The target is the SEA domain of human transmembrane protease serine 11A.

Target sequence: KKEYYHGSFKILDPQINNNFGQSNTYQLKDLRETTENLVDEIFIDSAWKKNYIKNQVVRLTPEEDGVKVDVIMVFQFPSTEQRAVREKKIQSILNQKIRNLRALPINASSVQVNAMSS

Starting nanobody, numbered sequentially along the chain: QVQLQESGGGLVQPGGSLRLSCAASGFTSKIYLMSWVRQAPGEGREWVSDIYWYGSLTFYADSVKGRFTIARDNVKNTLYLLMDSLKSDDTAVYYCARVDLNVSGGGNDYNHWGQGTQVTVSS

Predicted complex (target, then binder):
Amino acid sequence: KKEYYHGSFKILDPQINNNFGQSNTYQLKDLRETTENLVDEIFIDSAWKKNYIKNQVVRLTPEEDGVKVDVIMVFQFPSTEQRAVREKKIQSILNQKIRNLRALPINASSVQVNAMSS
Amino acid sequence: QVQLQESGGGLVQPGGSLRLSCAASGFTSKIYLMSWVRQAPGEGREWVSDIYWYGSLTFYADSVKGRFTIARDNVKNTLYLLMDSLKSDDTAVYYCARVDLNVSGGGNDYNHWGQGTQVTVSS
């Protein structure tokens, strides 16, 4: 059965008002595509490789100290009975992989994952 | 054919200033971290400064804070290190280095290095 999870995290930029949407700093297509590839790699390199299907970045929002990324992640599991446990595990995987990134400065405390209604 | 090429090194007296440049070419990734890293004779490599691709988030080693400034010009694809109040301890080969966001697995270590430029601070 397909299960959908909303994830969010913030890419740090203290000067976001000057940078967001500019062709020589933030190109939204590049950031979206690169972030989607990163999320793919995170789950393909995890114990849930066989359950992971795909993700899509659905929103990039400028905020006070960076860009909030909203992503929908899609997994396949035998049943939906353990969604709360899976939600916590997905968040743990994201936190663990994201805190070690050097090229994308993500606020590790900003990572949130919530199961979605199917 | 990605390439990083440093320039601007030289001999300078203590208290002097230099500006190093690092020209980048051939890169297609738009999400990256650039660093200056230096190596004194007989020493390991020492991280000096970081700047992210959007230019507003920078970090410095304690040994250079207040004296060195990292900057970049996105139009020219050039990274700079402005070095003021130079000391003999700053004598080293200075490298620019780049971390691209890794989408294929592996580490998040520097995956591209320049050739280095010599800075010598001597009276």

Every structure and outcome here is a computed prediction rather than a measurement.

The first step is Tyr54His, in the binder's CDR2 loop. The starting design has no reliable pose, so the tyrosine has no contacts to assign. The predicted effect on binding is strongly favorable, and this becomes the best design so far. His54 hydrogen-bonds to the backbone of target Leu12 and rests against target Asp13 and Tyr26. The smaller ring may fit more easily beside this polar patch.

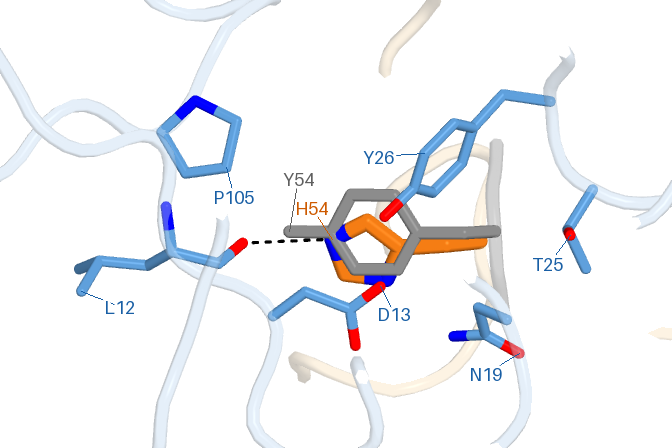
Tyr54His, with the old side chain in gray, the new one in orange, and target residues including Leu12, Asp13 and Tyr26 in blue. Throughout, dashed lines are the polar contacts of just the one model drawn; some don't hold up in repeat predictions, and the text doesn't count them.

Tyr52Phe removes the hydroxyl from a CDR2 residue that hydrogen-bonds to the backbone of target Arg102 and lies against target Ala103 and Pro105. It is expected to weaken binding greatly, so Tyr52 stays. No dependable pose emerges. Since phenylalanine keeps the ring, the hydroxyl's hydrogen bond is probably what is missed.

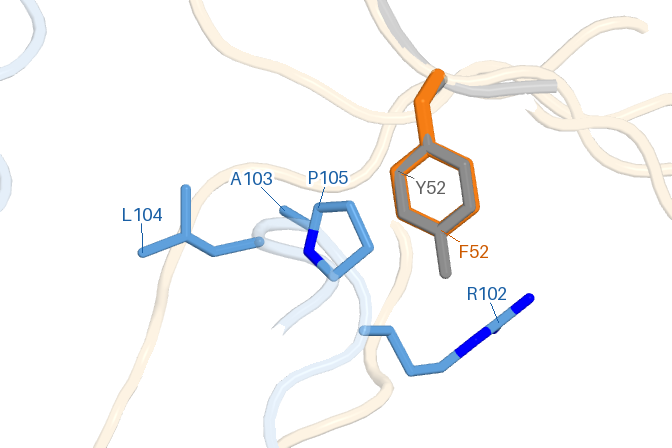
Tyr52Phe beside target Arg102, Ala103, Leu104 and Pro105.

In CDR3, Gly107Val adds a branched side chain where glycine only grazes target Arg102 and Ala103. Modelled binding shows a large loss relative to the best design so far, and glycine is retained. The variant cannot be placed with confidence. Valine branches right next to the backbone, which may restrict a shape the loop needs.

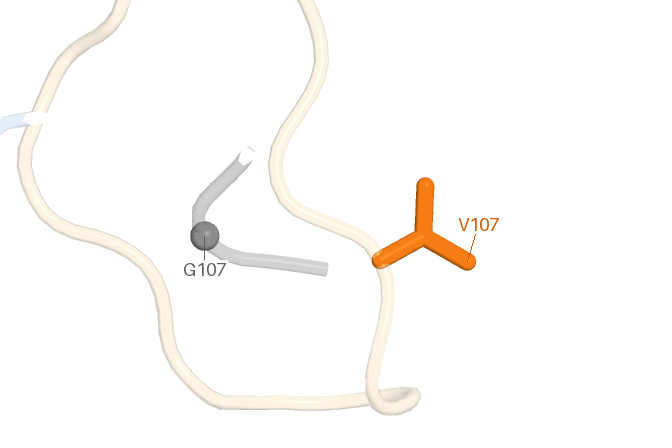
Gly107Val, with the old binder laid onto the new pose.

Ser56Gly removes a CDR2 side chain at a position that hydrogen-bonds to target Asp13 and Asn19 and leans on target Gln15. Predicted affinity is conserved, and the replacement is not adopted. Gly56 merely brushes that patch, and binder Asp50 loses its salt bridge to target Arg102. New hydrogen bonds may compensate, from the backbone of binder His54 to target Asn19 and from that of binder Asn108 to target Arg102.

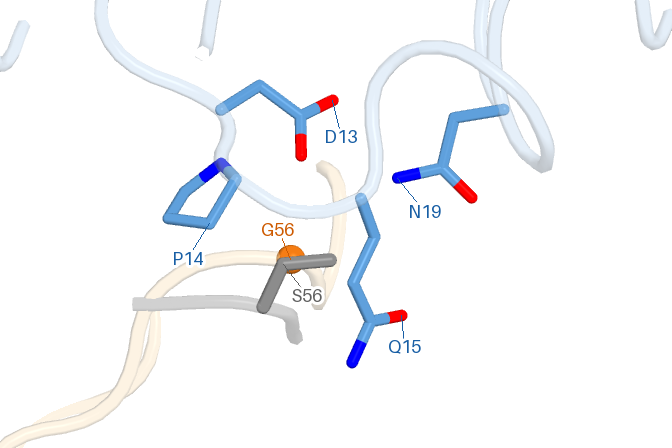
Ser56Gly near target Asp13, Pro14, Gln15 and Asn19.

Tyr110Gln changes a CDR3 residue that both hydrogen-bonds to target Arg102 and presses against it. The computed effect on binding is strongly unfavorable, so Tyr110 remains. There is no trustworthy pose to inspect. Glutamine can still form hydrogen bonds, which suggests that the broad aromatic surface is what suits the arginine.

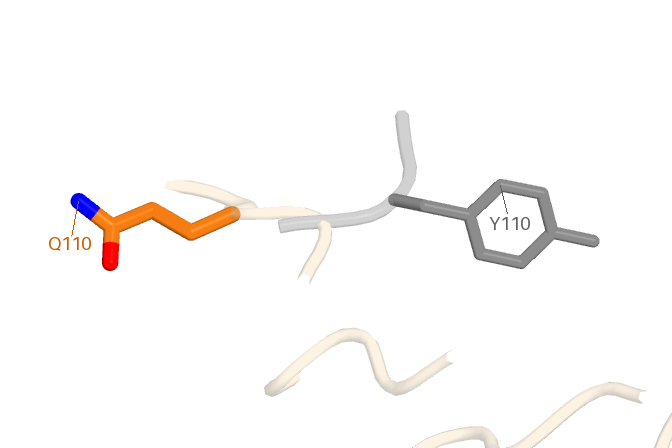
Tyr110Gln, with the old binder superimposed on the new pose.

Back in CDR2, Trp53Ser shrinks a residue that hydrogen-bonds to the backbone of target Thr25 and packs against target Tyr26, Leu104 and Pro105. This is expected to weaken binding severely and is discarded. No convincing pose is found, plausibly because a small polar serine cannot cover the hydrophobic surface that tryptophan does.

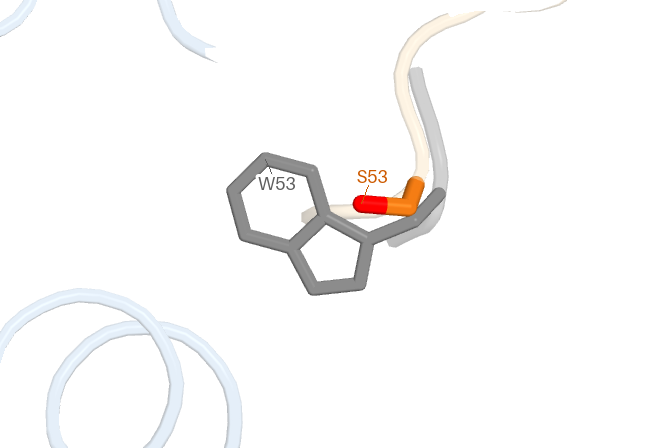
Trp53Ser, with the old binder overlaid on the new pose.

Gly107Trp puts a large aromatic group at the CDR3 position that skims target Arg102 and Ala103. Modelled binding is on a par with the best design so far, which keeps its glycine. Trp107 reaches target Thr34, Asn37, Leu38 and Leu101, and forms a backbone-to-backbone hydrogen bond with target Ala103. Meanwhile, binder Tyr52 loses contact with that alanine, and binder Leu101 with target Leu101. There seems to be room for bulk, though these losses may offset its benefit.

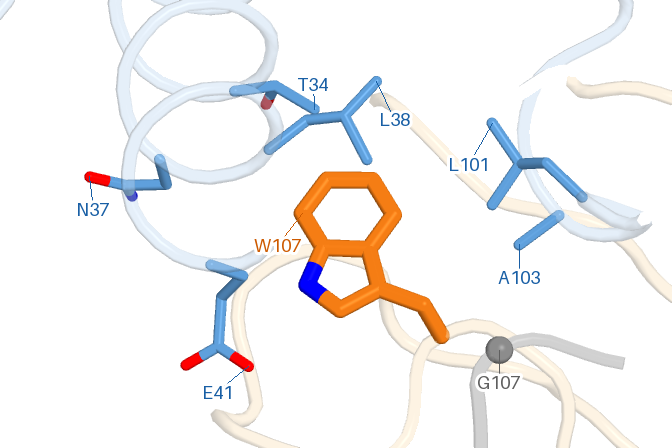
Gly107Trp with target residues including Thr34, Asn37, Leu38, Leu101 and Ala103.

Ser56Leu places a hydrophobic side chain where the CDR2 serine hydrogen-bonds to target Asp13 and Asn19. Predicted affinity is badly compromised, and serine stays. Leu56 sits against target Pro14 and Gln15 without those bonds, and binder His54 loses its bond to the backbone of target Leu12. Since glycine is tolerated here, the likely trouble is greasy bulk disturbing a polar site, beyond the missing hydroxyl alone.

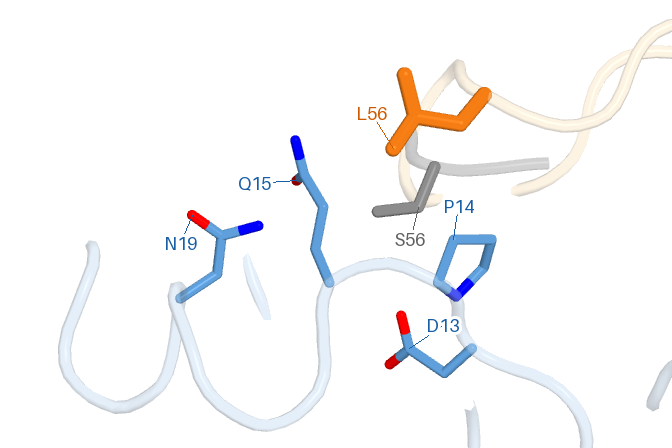
Ser56Leu beside target Asp13, Pro14, Gln15 and Asn19.

Asn102His alters a CDR3 residue with no consistent contact with the target. The predicted effect on binding is slightly favorable, so it joins His54 in the best design so far. His102 lightly touches target Glu41 and Leu101, and binder Leu33 gains contact with target Ala103. A little extra contact could account for the small gain.

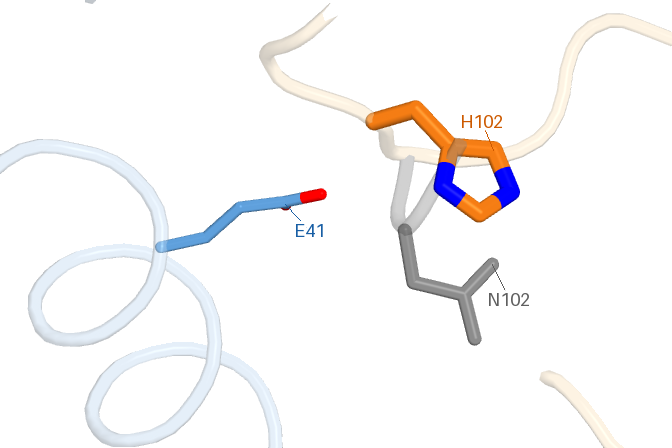
Asn102His near target Glu41, with the old binder laid onto the new pose.

His54Tyr restores the original CDR2 residue where histidine bonds to the backbone of target Leu12 and meets target Asp13 and Tyr26. It is expected to weaken binding sharply, so His54 is kept. Tyrosine makes those same contacts, but neighboring binder Trp53 loses its hold on target Thr25 and Tyr26. The larger ring may unsettle its neighbor. Still, binder Asp109 gains a salt bridge to target Arg102, and the contacts do not fully explain so large a drop.

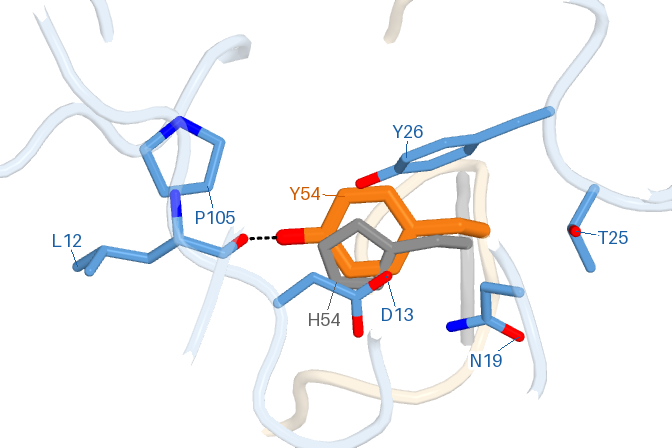
His54Tyr with target residues including Leu12, Asp13, Thr25 and Tyr26.

Tyr110Trp enlarges the CDR3 aromatic that lies against target Arg102 and hydrogen-bonds to it. Computed binding comes out level with the best design so far, and tyrosine remains. Trp110 keeps the packing without the hydrogen bond, while binder Trp53 picks up target Ile11. Taken with the glutamine result, this suggests that the ring matters more than the bond.

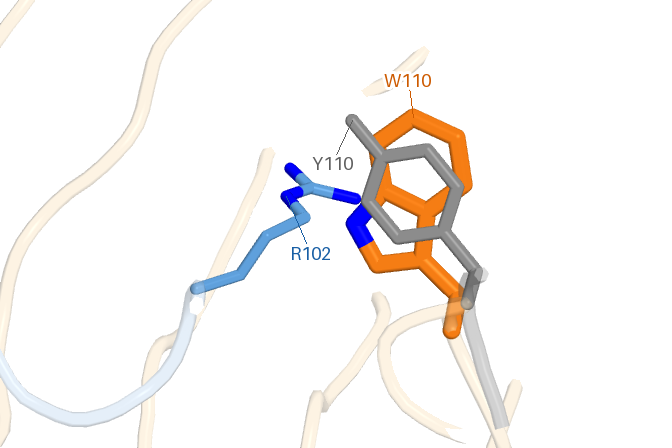
Tyr110Trp next to target Arg102.

The next step combines Trp53Ser and His54Tyr in CDR2. Trp53 bonds to the backbone of target Thr25 and covers target Tyr26, Leu104 and Pro105, while His54 bonds to the backbone of target Leu12. Together the replacements give a lower predicted affinity, and neither is kept. The pose shifts: Ser53 scarcely reaches target Asp30 and Ala103, Tyr54 hydrogen-bonds to target Asp13 and Gln27, and binder Leu33 leaves target Arg102 and Ala103. The new arrangement apparently does not make up for what is lost.

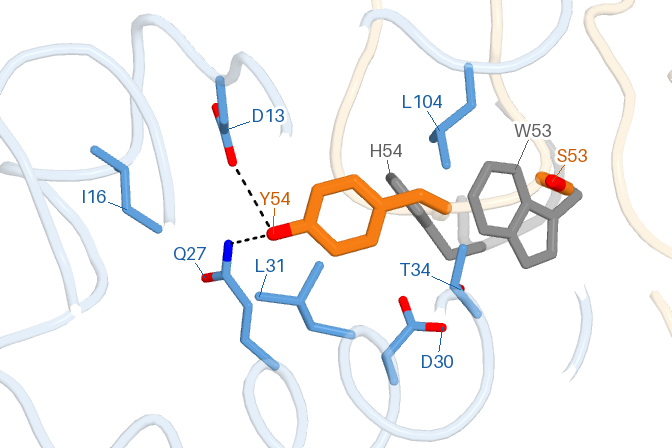
Trp53Ser and His54Tyr, with the old binder laid onto the new pose, near target residues including Asp13, Gln27, Asp30 and Leu31.

Leu101Pro and His102Ser arrive together in CDR3. Binder Leu101 nestles against target Leu38, Leu101, Ala103 and Leu104, while His102 just grazes target Glu41 and Leu101. The predicted effect on binding is favorable, and both enter the best design so far. Pro101 rests on target Thr34, Leu38 and Ala103, and Ser102 has no lasting contact. The backbone of binder Gly105 gains a hydrogen bond to target Glu41, and that of binder Gly107 to the backbone of target Ala103. Proline may hold the loop in a useful shape, but neither replacement is tested alone, so the credit belongs to the pair.

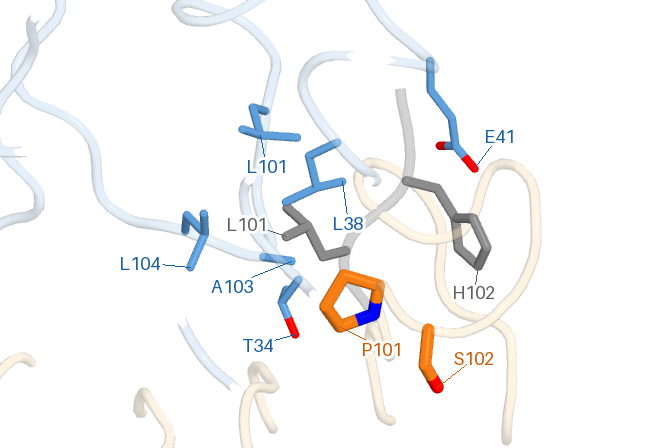
Leu101Pro and His102Ser with target residues including Thr34, Leu38, Glu41 and Ala103.

In CDR1, Leu33Met lengthens a side chain that rests against target Arg102. It is expected to weaken binding greatly, so leucine stays. Met33 still meets the arginine, but nearby contacts change. Binder Tyr32 gains target Leu31, Ala103 and Leu104, while binder Lys30 loses target Asp30 and binder Ile31 loses target Leu31 and Thr34. The cost may come from altering how CDR1 sits on the target's helix.

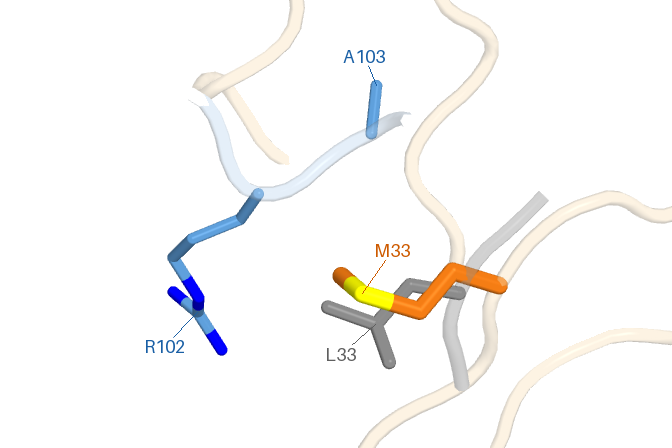
Leu33Met beside target Arg102 and Ala103.

Gly107Tyr replaces the CDR3 glycine, whose backbone now hydrogen-bonds to the backbone of target Arg102 and Ala103. Modelled binding roughly matches the best design so far, which is left unchanged. Tyr107 keeps those bonds, adds others to the backbone of target Thr34 and Leu38, and packs broadly along that helix. However, binder Pro101 no longer packs against target Leu38, nor binder Tyr110 against target Arg102, so gains and losses may cancel.

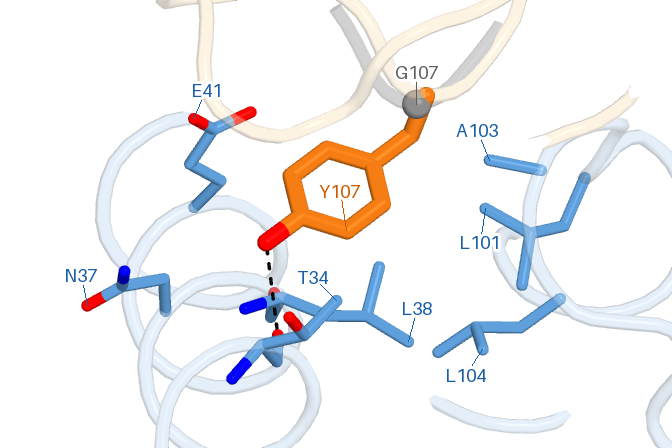
Gly107Tyr with target residues including Thr34, Asn37, Leu38, Glu41 and Ala103.

Gly105Lys adds a positive charge to CDR3, where the glycine backbone hydrogen-bonds to target Glu41. Predicted affinity is about the same, and glycine is retained. Lys105 only brushes the glutamate, with no salt bridge, and the backbone bond is gone. New hydrogen bonds from binder Ser35 and Asn108 to target Arg102 may balance that loss.

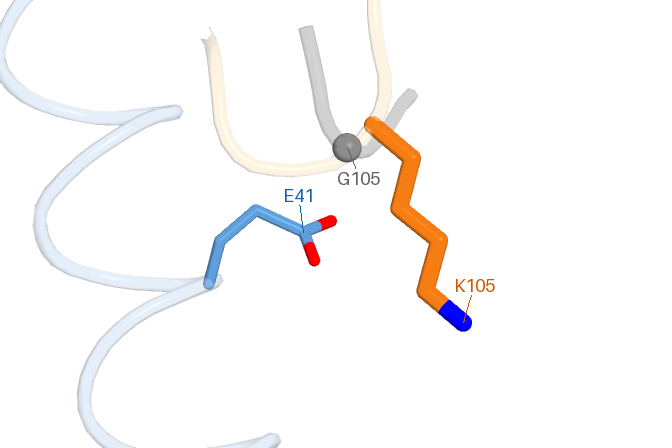
Gly105Lys near target Glu41.

Ile31Tyr and His54Val change CDR1 and CDR2 at once. Ile31 lies against target Asp30, Leu31 and Thr34, while His54 bonds to the backbone of target Leu12 and touches target Asp13. The computed effect on binding is strongly unfavorable, and both are dropped. No reliable pose results. Tyrosine may crowd the helix, and valine's side chain cannot hydrogen-bond, but their effects cannot be separated.

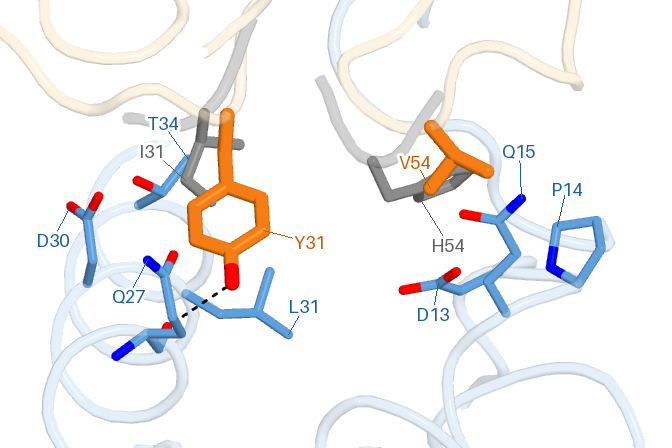
Ile31Tyr and His54Val with target residues including Asp13, Asp30, Leu31 and Thr34.

The best design overall differs from the start by Tyr54His, Leu101Pro and Asn102Ser. It is predicted to bind far better than the starting nanobody, with moderate confidence in the modelled interface.

Final sequence: QVQLQESGGGLVQPGGSLRLSCAASGFTSKIYLMSWVRQAPGEGREWVSDIYWHGSLTFYADSVKGRFTIARDNVKNTLYLLMDSLKSDDTAVYYCARVDPSVSGGGNDYNHWGQGTQVTVSS

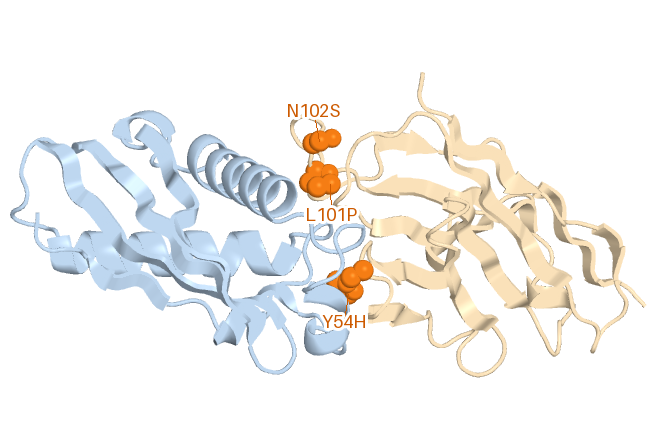
The whole final complex, with the target in pale blue, the binder in pale orange, and side chains that differ from the start as orange spheres.

The predictions favor a binder that surrounds the target loop from Arg102 to Pro105. Binder Asp50 supplies a negative charge for the arginine, Leu33 and Val99 pack against it, and position 110 does well with an aromatic ring, either tyrosine or tryptophan. Binder Tyr52 offers a hydroxyl to the loop's backbone, while Trp53 and Leu57 provide hydrophobic cover. Toward target Leu12, Asp13 and Asn19, the preference is for histidine at binder position 54 and a small residue, serine or glycine, at 56.

Along the target helix from Asp30 to Glu41, the predictions favor compact hydrophobic contact from binder Ile31 and Pro101, the latter paired with Ser102. They also favor a CDR3 whose backbone can hydrogen-bond at positions 105 and 107. Glycine is enough at both, since lysine at 105 and large aromatics at 107 bring no predicted gain. The binder replacements to avoid are methionine at 33, phenylalanine at 52, serine at 53, tyrosine at 54, leucine at 56, valine at 107, glutamine at 110, and the combination of Ile31Tyr with His54Val.